# Antibody Fv mutations against a Peribacillus DUF2508 domain-containing protein

The binder covers a mostly helical surface of a DUF2508 domain-containing protein from Peribacillus. The site takes in two helical stretches and the loop between them, and it mixes charged side chains with aliphatic and aromatic ones.

Target sequence: MFFRKKKRLRNEFNEALIEELEQLKRNWHNQKSLLEKSVDPSEEVIAQARLAEVKYFYLFREVKRRNVHIQR

Starting Fv: VH: QVQLQQSGPEDVKPGASVKISCKASGYSSNLNYIFWNWVKQSPGKGLEWLAHILTSGLTNYNPSLKSRATLTVDKSSSTVYLELRSLTSEDSSVYYCARGDLASRVYAMDYWGQGTTVTVSS VL: DIVMTQTPSSLPVSLGDQASISCRSSQSINKEFFLSTLEWYLQKPGQSPKLLIYKVSNRASGVPDRFSGSGSGTDFTLKISRVEAEDLGIYYCFQGTPDSATFGAGTKLELK

The two are predicted to dock like this:
Amino acid sequence: MFFRKKKRLRNEFNEALIEELEQLKRNWHNQKSLLEKSVDPSEEVIAQARLAEVKYFYLFREVKRRNVHIQR
Amino acid sequence: QVQLQQSGPEDVKPGASVKISCKASGYSSNLNYIFWNWVKQSPGKGLEWLAHILTSGLTNYNPSLKSRATLTVDKSSSTVYLELRSLTSEDSSVYYCARGDLASRVYAMDYWGQGTTVTVSS
Amino acid sequence: DIVMTQTPSSLPVSLGDQASISCRSSQSINKEFFLSTLEWYLQKPGQSPKLLIYKVSNRASGVPDRFSGSGSGTDFTLKISRVEAEDLGIYYCFQGTPDSATFGAGTKLELK
């Protein structure tokens, strides 16, 4: 029971990380699209698009590092 | 005008740690979009990007550091720190801080510190 | 990881010459990443590096118009139309992505 519960909790955590990564990826693409369509974007619009990209790749690295462990 | 002032030279033994500072001055109050880079230059060699940190604390490290480095930011003093641990002679270099601004259309390392020389000798 | 290959490693010139420095990336500079960019830096003897060119072809503030950058994909070029004494030093190309960043090995622009 404890081994099944521990494995199930780890799988649920990894699924939540993947969902968050996909949400960050969608937000990144949305922000990039808004910036690319802007004629004269504000400093805030530029910064938010770039920040979304940084956040996505930060979490991407974390997911990749953990997935090597889980994929065994 | 933005200026980056780094801490002075360090002479240390193998196995020791150093903590280098980079203080920004001349900034407006909007530091939330600043990312801080550290760049290494070994004697007679080129530039190597080491790491960056956003003022929010998000970091990215060159794998060549082998987890021996830690970047931190002190927002109240506009100071960024690079700590290097387990030093060897290969770490003897000049270390530059450089900043970029996520809000700037330039978005590049447009301001650099003067460099900090670290010498690791037995 | 992306490797940046600069050629030549040393470029001897006379003042007034045109100079051309090449930078080739091992992978295409991916336009899908908004922050993915190609930059050029100049380091004069005893000085910190200075930004010359950002986003492939844009000159930084105060950079003379004799400097121009061009390229796409994996191949990029910095040109100096008429070399002046103040242009001597080591030129570095730089690739920055949100995931990693890499300098080329440098090109020393020096007098013949």

Nothing here is measured in a lab: the structures are predictions, and each effect is judged by computation. Binder residues carry the label VH or VL and are numbered sequentially along each chain, not by an antibody scheme. Each candidate is built on the incumbent, the best design so far.

## VH Y to V at position 61

VH Y61, in CDR-H2, only grazes target R61. Basically, the mutation to valine moves predicted binding almost nowhere, and the incumbent stays. Valine makes no lasting target contact, which suggests that the ring contributes little.

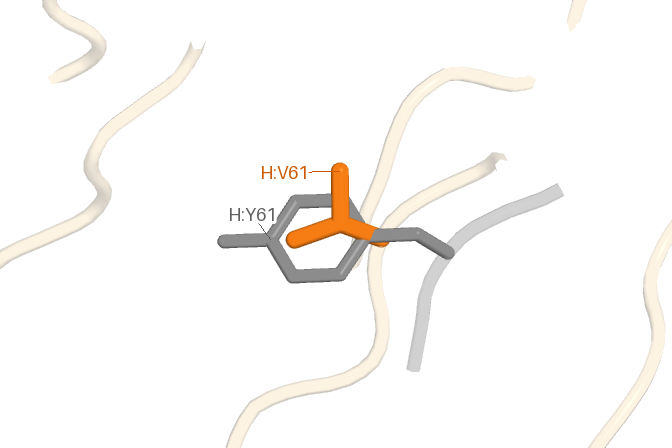
VH Y to V at position 61, with the old side chain gray and the new one orange; target residues, blue in close-ups, are too distant to appear. In every panel, a dashed line is a polar contact in that particular model; the discussion ignores those that don't recur across predictions.

## VH L to D at position 102

VH L102, in CDR-H3, rests against target A47, R50 and L51 and forms a backbone hydrogen bond to R50. With aspartate here, predicted binding comes out weaker than for the incumbent. The candidate cannot be placed reliably on the target, but burying a charge on a largely nonpolar patch is a plausible cost.

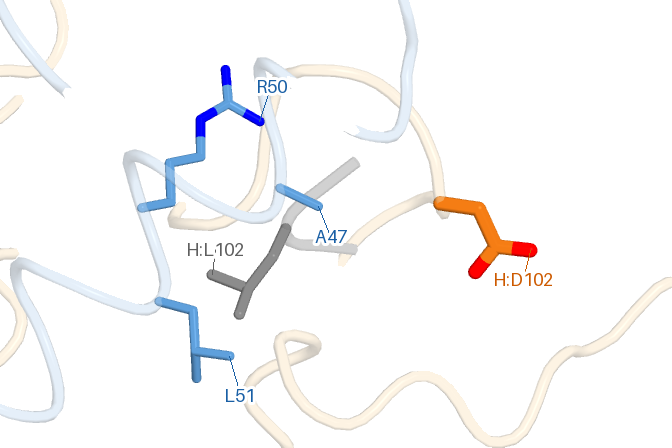
VH L to D at position 102, overlaid on the earlier design's pose, with target A47, R50 and L51.

## VL F to M at position 34

VL F34, in CDR-L1, lies against target K32, L35 and R50, and its backbone hydrogen-bonds to target E53. It is methionine whose consequences are modelled here: binding improves greatly, and this candidate becomes the incumbent.

VL M34 keeps the backbone bond and touches target K32, A49 and E53. Elsewhere, VH R105 gains a backbone hydrogen bond to target R50, VL E32 meets target W28, and VH Y107 eases off R50. A flexible hydrophobic chain may help the loops settle, though the contacts do not clearly explain so large a gain.

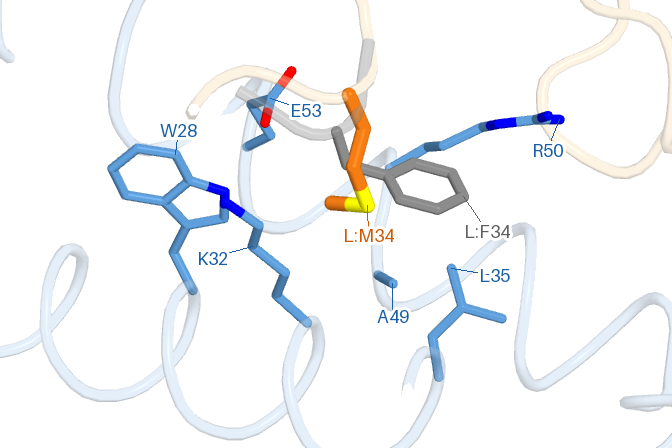
VL F to M at position 34, with target W28, K32, L35, A49, R50 and E53.

## VH Y to I at position 33, VH S to Q at position 104, VL D to S at position 99

VH Y33 hydrogen-bonds to target E44 and Q48 and leans on E44 and A47. VH S104 has a backbone hydrogen bond to target R50, while VL D99 brushes target F57 and R61. Judged against the incumbent, these mutations confer greatly diminished predicted binding.

No dependable pose emerges. Isoleucine cannot supply the tyrosine's side-chain hydrogen bonds, which may matter, but the three effects cannot be separated.

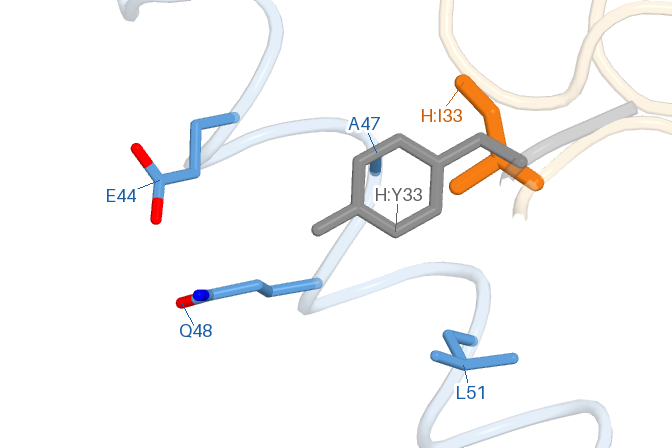
VH Y to I at position 33, with target E44, A47, Q48 and L51.

## VH Y to F at position 107, VL F to I at position 33, VL L to S at position 35

VH Y107 skims target R50, and VL F33 sits against target W28 and F57. VL L35 contacts target R50 and bonds through its backbone to E53. Basically, the three mutations push predicted binding downward.

VH F107 touches target R50, VL I33 reaches target W28, E53 and F57, and VL S35 adds a hydrogen bond to E53 but leaves R50. VL E32 trades target W28 for a salt bridge with K32, and VH R105 loses its backbone bond to R50. The new polar contacts may not repay the loss of hydrophobic bulk in CDR-L1.

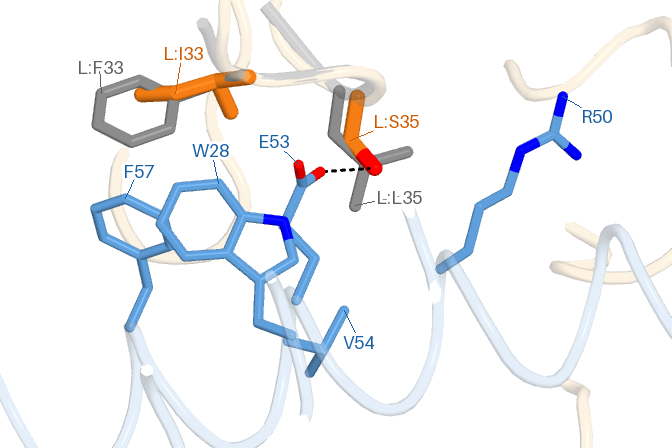
VL F to I at position 33 and L to S at position 35, with target W28, R50, E53, V54 and F57.

## VH R to Y at position 105

VH R105 forms a salt bridge with target D40, hydrogen-bonds to the backbone of target P41 and lies along I46. It also has a backbone bond to target R50. With tyrosine here, predicted binding comes out far weaker than for the incumbent.

VH Y105 merely grazes target R50, and VH F35 loses contact with target V54. The target's loop probably needs arginine's reach, positive charge and several hydrogen-bond donors.

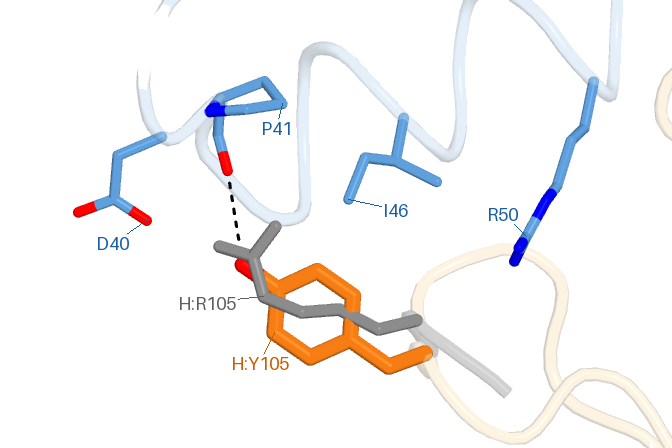
VH R to Y at position 105, with target D40, P41, I46 and R50.

## VH N to Q at position 60, VH S to W at position 104, VL E to L at position 32

VH N60 hydrogen-bonds to target R61, and the VH S104 backbone to target R50. VL E32 touches target W28 and has a backbone bond to K32. It is the joint effect that is computed here: binding worsens sharply.

The model finds no convincing placement. Tryptophan may crowd CDR-H3, although either other mutation could be responsible.

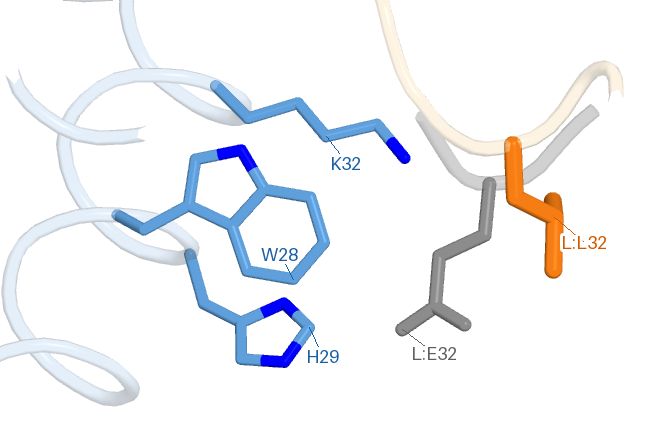
VL E to L at position 32, with target W28, H29 and K32.

## VH G to A at position 100, VL M to F at position 34, VL V to I at position 56

VH G100 and VL V56 have no persistent target contacts. VL M34 touches target K32, A49 and E53, with a backbone bond to E53. Judged against the incumbent, this set confers essentially no change in predicted binding, and it is not carried forward.

VL F34 keeps those contacts and adds target L35 and R50. VH Y107 returns to R50, while VH R105 loses its bond there and VL E32 leaves target W28. Phenylalanine alone fares much worse than methionine, so VH A100 or VL I56 may compensate indirectly, though neither steadily touches the target.

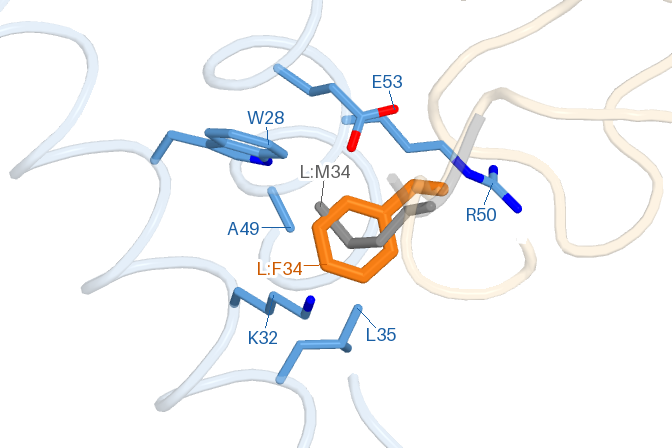
VL M to F at position 34, with target W28, K32, L35, A49, R50 and E53.

## VH N to W at position 60

VH N60, in CDR-H2, hydrogen-bonds to target R61. Basically, the mutation to tryptophan pushes predicted binding steeply downward.

VH W60 rests against R61 without the hydrogen bond, and VH R105 loses its backbone bond to target R50. A small hydrogen-bond acceptor seems to suit target R61 better than a bulky ring.

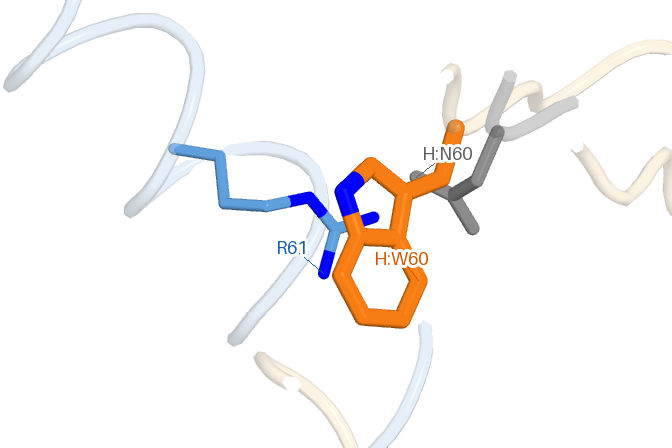
VH N to W at position 60, with target R61.

## VH Y to H at position 33, VH L to M at position 102, VH R to N at position 105

VH Y33 engages target E44, A47 and Q48, VH L102 covers target R50 and L51, and VH R105 holds target D40, P41, I46 and R50. With all three replaced, predicted binding comes out much weaker than for the incumbent.

The pose is too uncertain to read contacts from. Asparagine cannot form the salt bridge to target D40, a likely contributor, but the other mutations may share the blame.

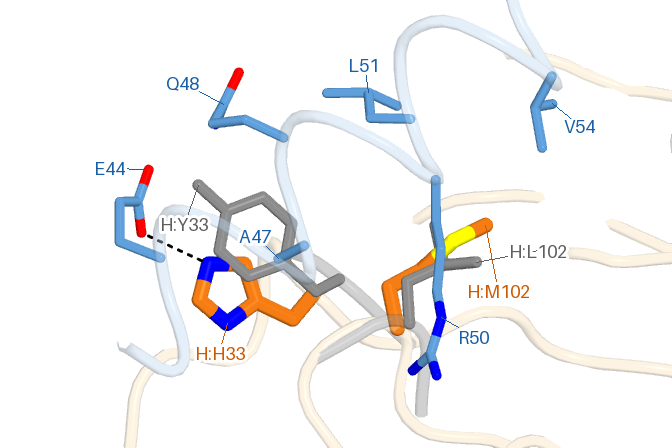
VH L to M at position 102 and Y to H at position 33, with target E44, A47, Q48, R50, L51 and V54.

## VH D to E at position 101, VH S to G at position 104, VL F to N at position 33

VH D101 hardly reaches target R50, VH S104 bonds to it through the backbone, and VL F33 lies against target W28 and F57. It is this trio whose consequences are predicted here: binding worsens greatly.

There is no trustworthy pose. Asparagine may be a poor partner for the target's aromatic pair, and glycine may loosen CDR-H3, but neither effect is isolated.

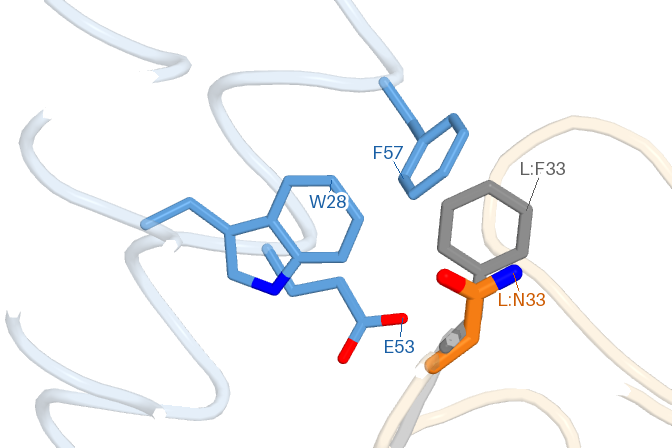
VL F to N at position 33, with target W28, E53 and F57.

## VH N to R at position 60, VH L to M at position 102, VH R to H at position 105

VH N60 hydrogen-bonds to target R61, VH L102 sits on target R50 and L51, and VH R105 engages target D40, P41, I46 and R50. Judged against the incumbent, the combination confers diminished predicted binding.

VH R60 touches target R61, bringing like charges together. VH M102 preserves the leucine's contacts, whereas VH H105 retains only target I46. VH L54 picks up target V54 and VH Y107 target R50, while VL E32 leaves target W28. Repulsion and the missing salt bridge are the likeliest costs.

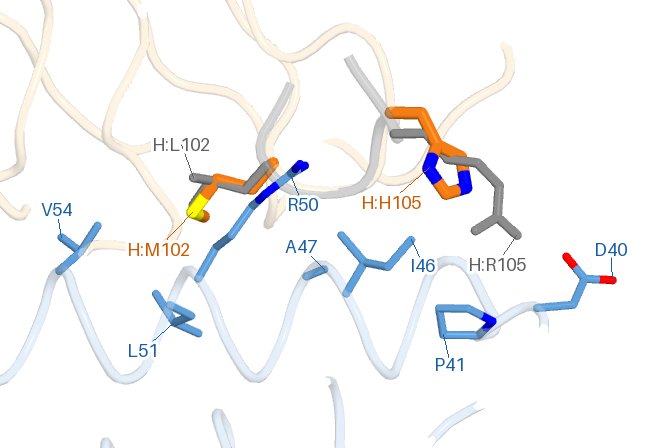
VH L to M at position 102 and R to H at position 105, with target D40, P41, I46, A47, R50, L51 and V54.

## VH L to I at position 58, VH G to A at position 100, VL M to L at position 34

VH L58 touches target Y58, VH G100 has no stable contact, and VL M34 meets target K32, A49 and E53. Basically, these mutations push predicted binding upward, and all three pass into the new incumbent.

VH I58 spans target V54, K55 and Y58. VL L34 keeps methionine's contacts, including the backbone bond, and adds target L35 and R50. VH A100 still makes no lasting contact. VH Y107 regains target R50, while VH R105 loses its bond there and VL E32 leaves target W28. Broader nonpolar packing may explain the gain, but no single mutation can claim it.

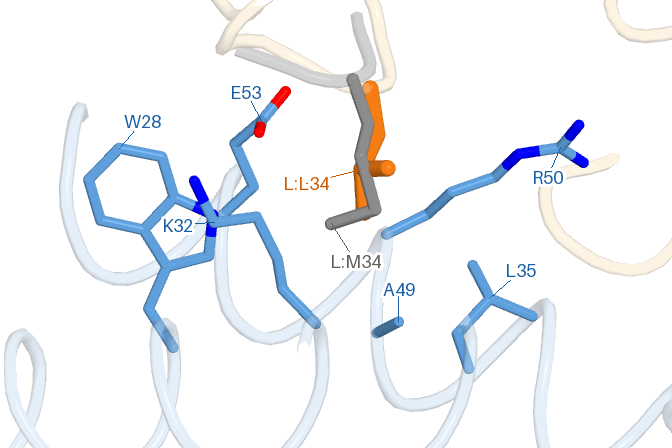
VL M to L at position 34, with target W28, K32, L35, A49, R50 and E53.

## VL L to Q at position 34

VL L34 nestles among target K32, L35, A49, R50 and E53. With glutamine here, predicted binding comes out weaker than for the incumbent.

VL Q34 keeps the backbone bond to target E53 and adds a hydrogen bond to the backbone of A49, but its packing shrinks to A49 and R50. VL F33 gains target E53, and VH Y107 loses target R50. The site appears to value hydrophobic coverage above an extra hydrogen bond.

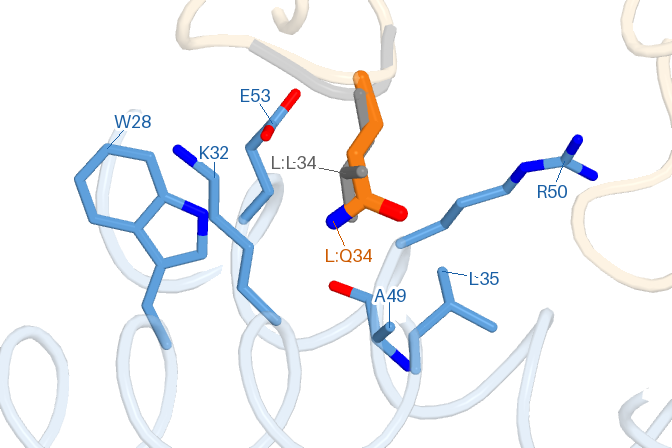
VL L to Q at position 34, with target W28, K32, L35, A49, R50 and E53.

## VH S to T at position 28

VH S28, in CDR-H1, has no regular contact with the target. It is threonine whose consequences are modelled here: binding holds about level, and the incumbent stays. VH T28 also lacks a stable contact, so its extra methyl group probably has little to act on.

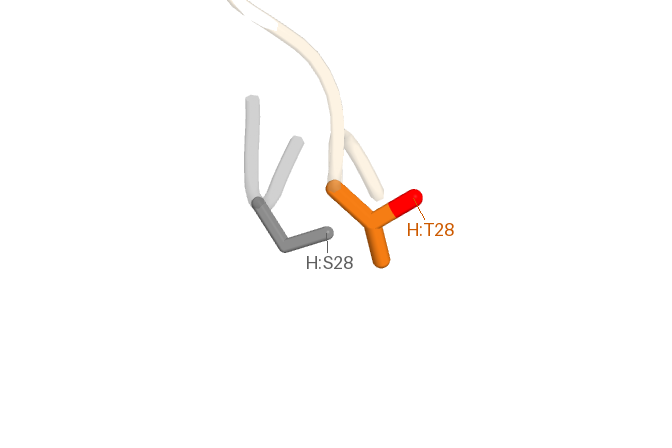
VH S to T at position 28, with no target residue near enough to draw.

## VL E to R at position 32, VL F to R at position 33, VL L to D at position 35

VL E32 has a backbone bond to target K32, and VL F33 contacts target W28 and F57. VL L35 rests on target R50, with a backbone bond to E53. Judged against the incumbent, these mutations confer greatly diminished predicted binding.

VL R32 keeps its backbone bond, and VL R33 touches target E53 and F57 but leaves W28. VL D35 forms a salt bridge with target R50, yet loses its backbone bond and sits near the like charge of E53. VL K55 similarly ends up near target R50. Contacts also vanish between VH L102 and target L51, VH A103 and target E43, and VL L34 and target L35. Repulsion and lost packing probably outweigh the new salt bridge.

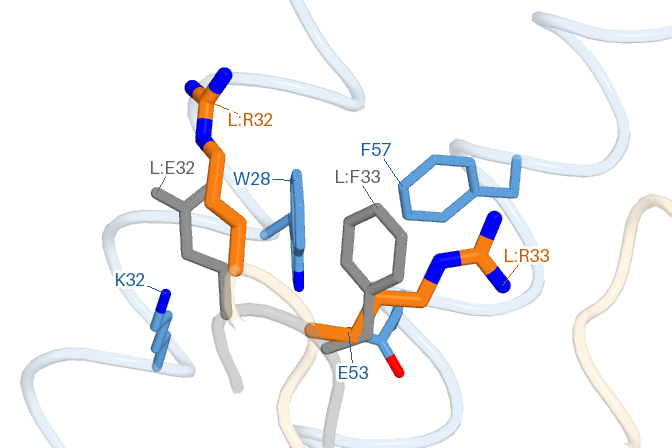
VL F to R at position 33 and E to R at position 32, with target W28, K32, E53 and F57.

## The resulting design

Best design overall: VH: QVQLQQSGPEDVKPGASVKISCKASGYSSNLNYIFWNWVKQSPGKGLEWLAHILTSGITNYNPSLKSRATLTVDKSSSTVYLELRSLTSEDSSVYYCARADLASRVYAMDYWGQGTTVTVSS VL: DIVMTQTPSSLPVSLGDQASISCRSSQSINKEFLLSTLEWYLQKPGQSPKLLIYKVSNRASGVPDRFSGSGSGTDFTLKISRVEAEDLGIYYCFQGTPDSATFGAGTKLELK

Relative to the start, it carries VH L to I at position 58, VH G to A at position 100 and VL F to L at position 34. Its predicted binding is far better, and its interface is modelled with moderate confidence.

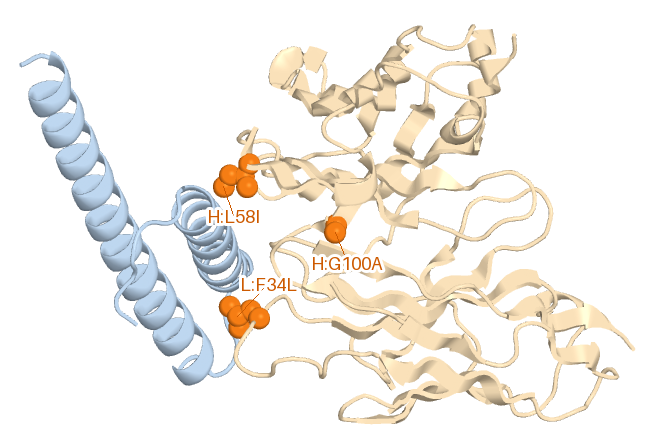
The whole final complex, with the target pale blue, the binder pale orange and side chains that differ from the start as orange spheres.

## What this target wants from a binder

The predictions favor hydrophobic side chains along the helices. VL position 34 suits leucine or methionine, with phenylalanine competitive only alongside other mutations. VL F33 covers target W28 and F57, VL L35 and VH L102 lie against target R50, and VH I58 reaches target V54, K55 and Y58. Backbone hydrogen bonds from CDR-H3 to target R50 and from CDR-L1 to target K32 and E53 accompany this packing.

Around it, the predictions favor specific polar partners: arginine at VH 105 for target D40 and P41, asparagine at VH 60 for target R61, and tyrosine at VH 33 for target E44 and Q48. In the best design, VL D99 also forms a salt bridge with target R61. The evidence for VH 33, VH 58, VL 33 and VL 35 comes only from combined mutations, so it is less certain.

The predictions argue against making the hydrophobic positions polar or charged, putting bulky aromatics at VH 60 or VH 105, and placing like charges beside target R50, E53 or R61.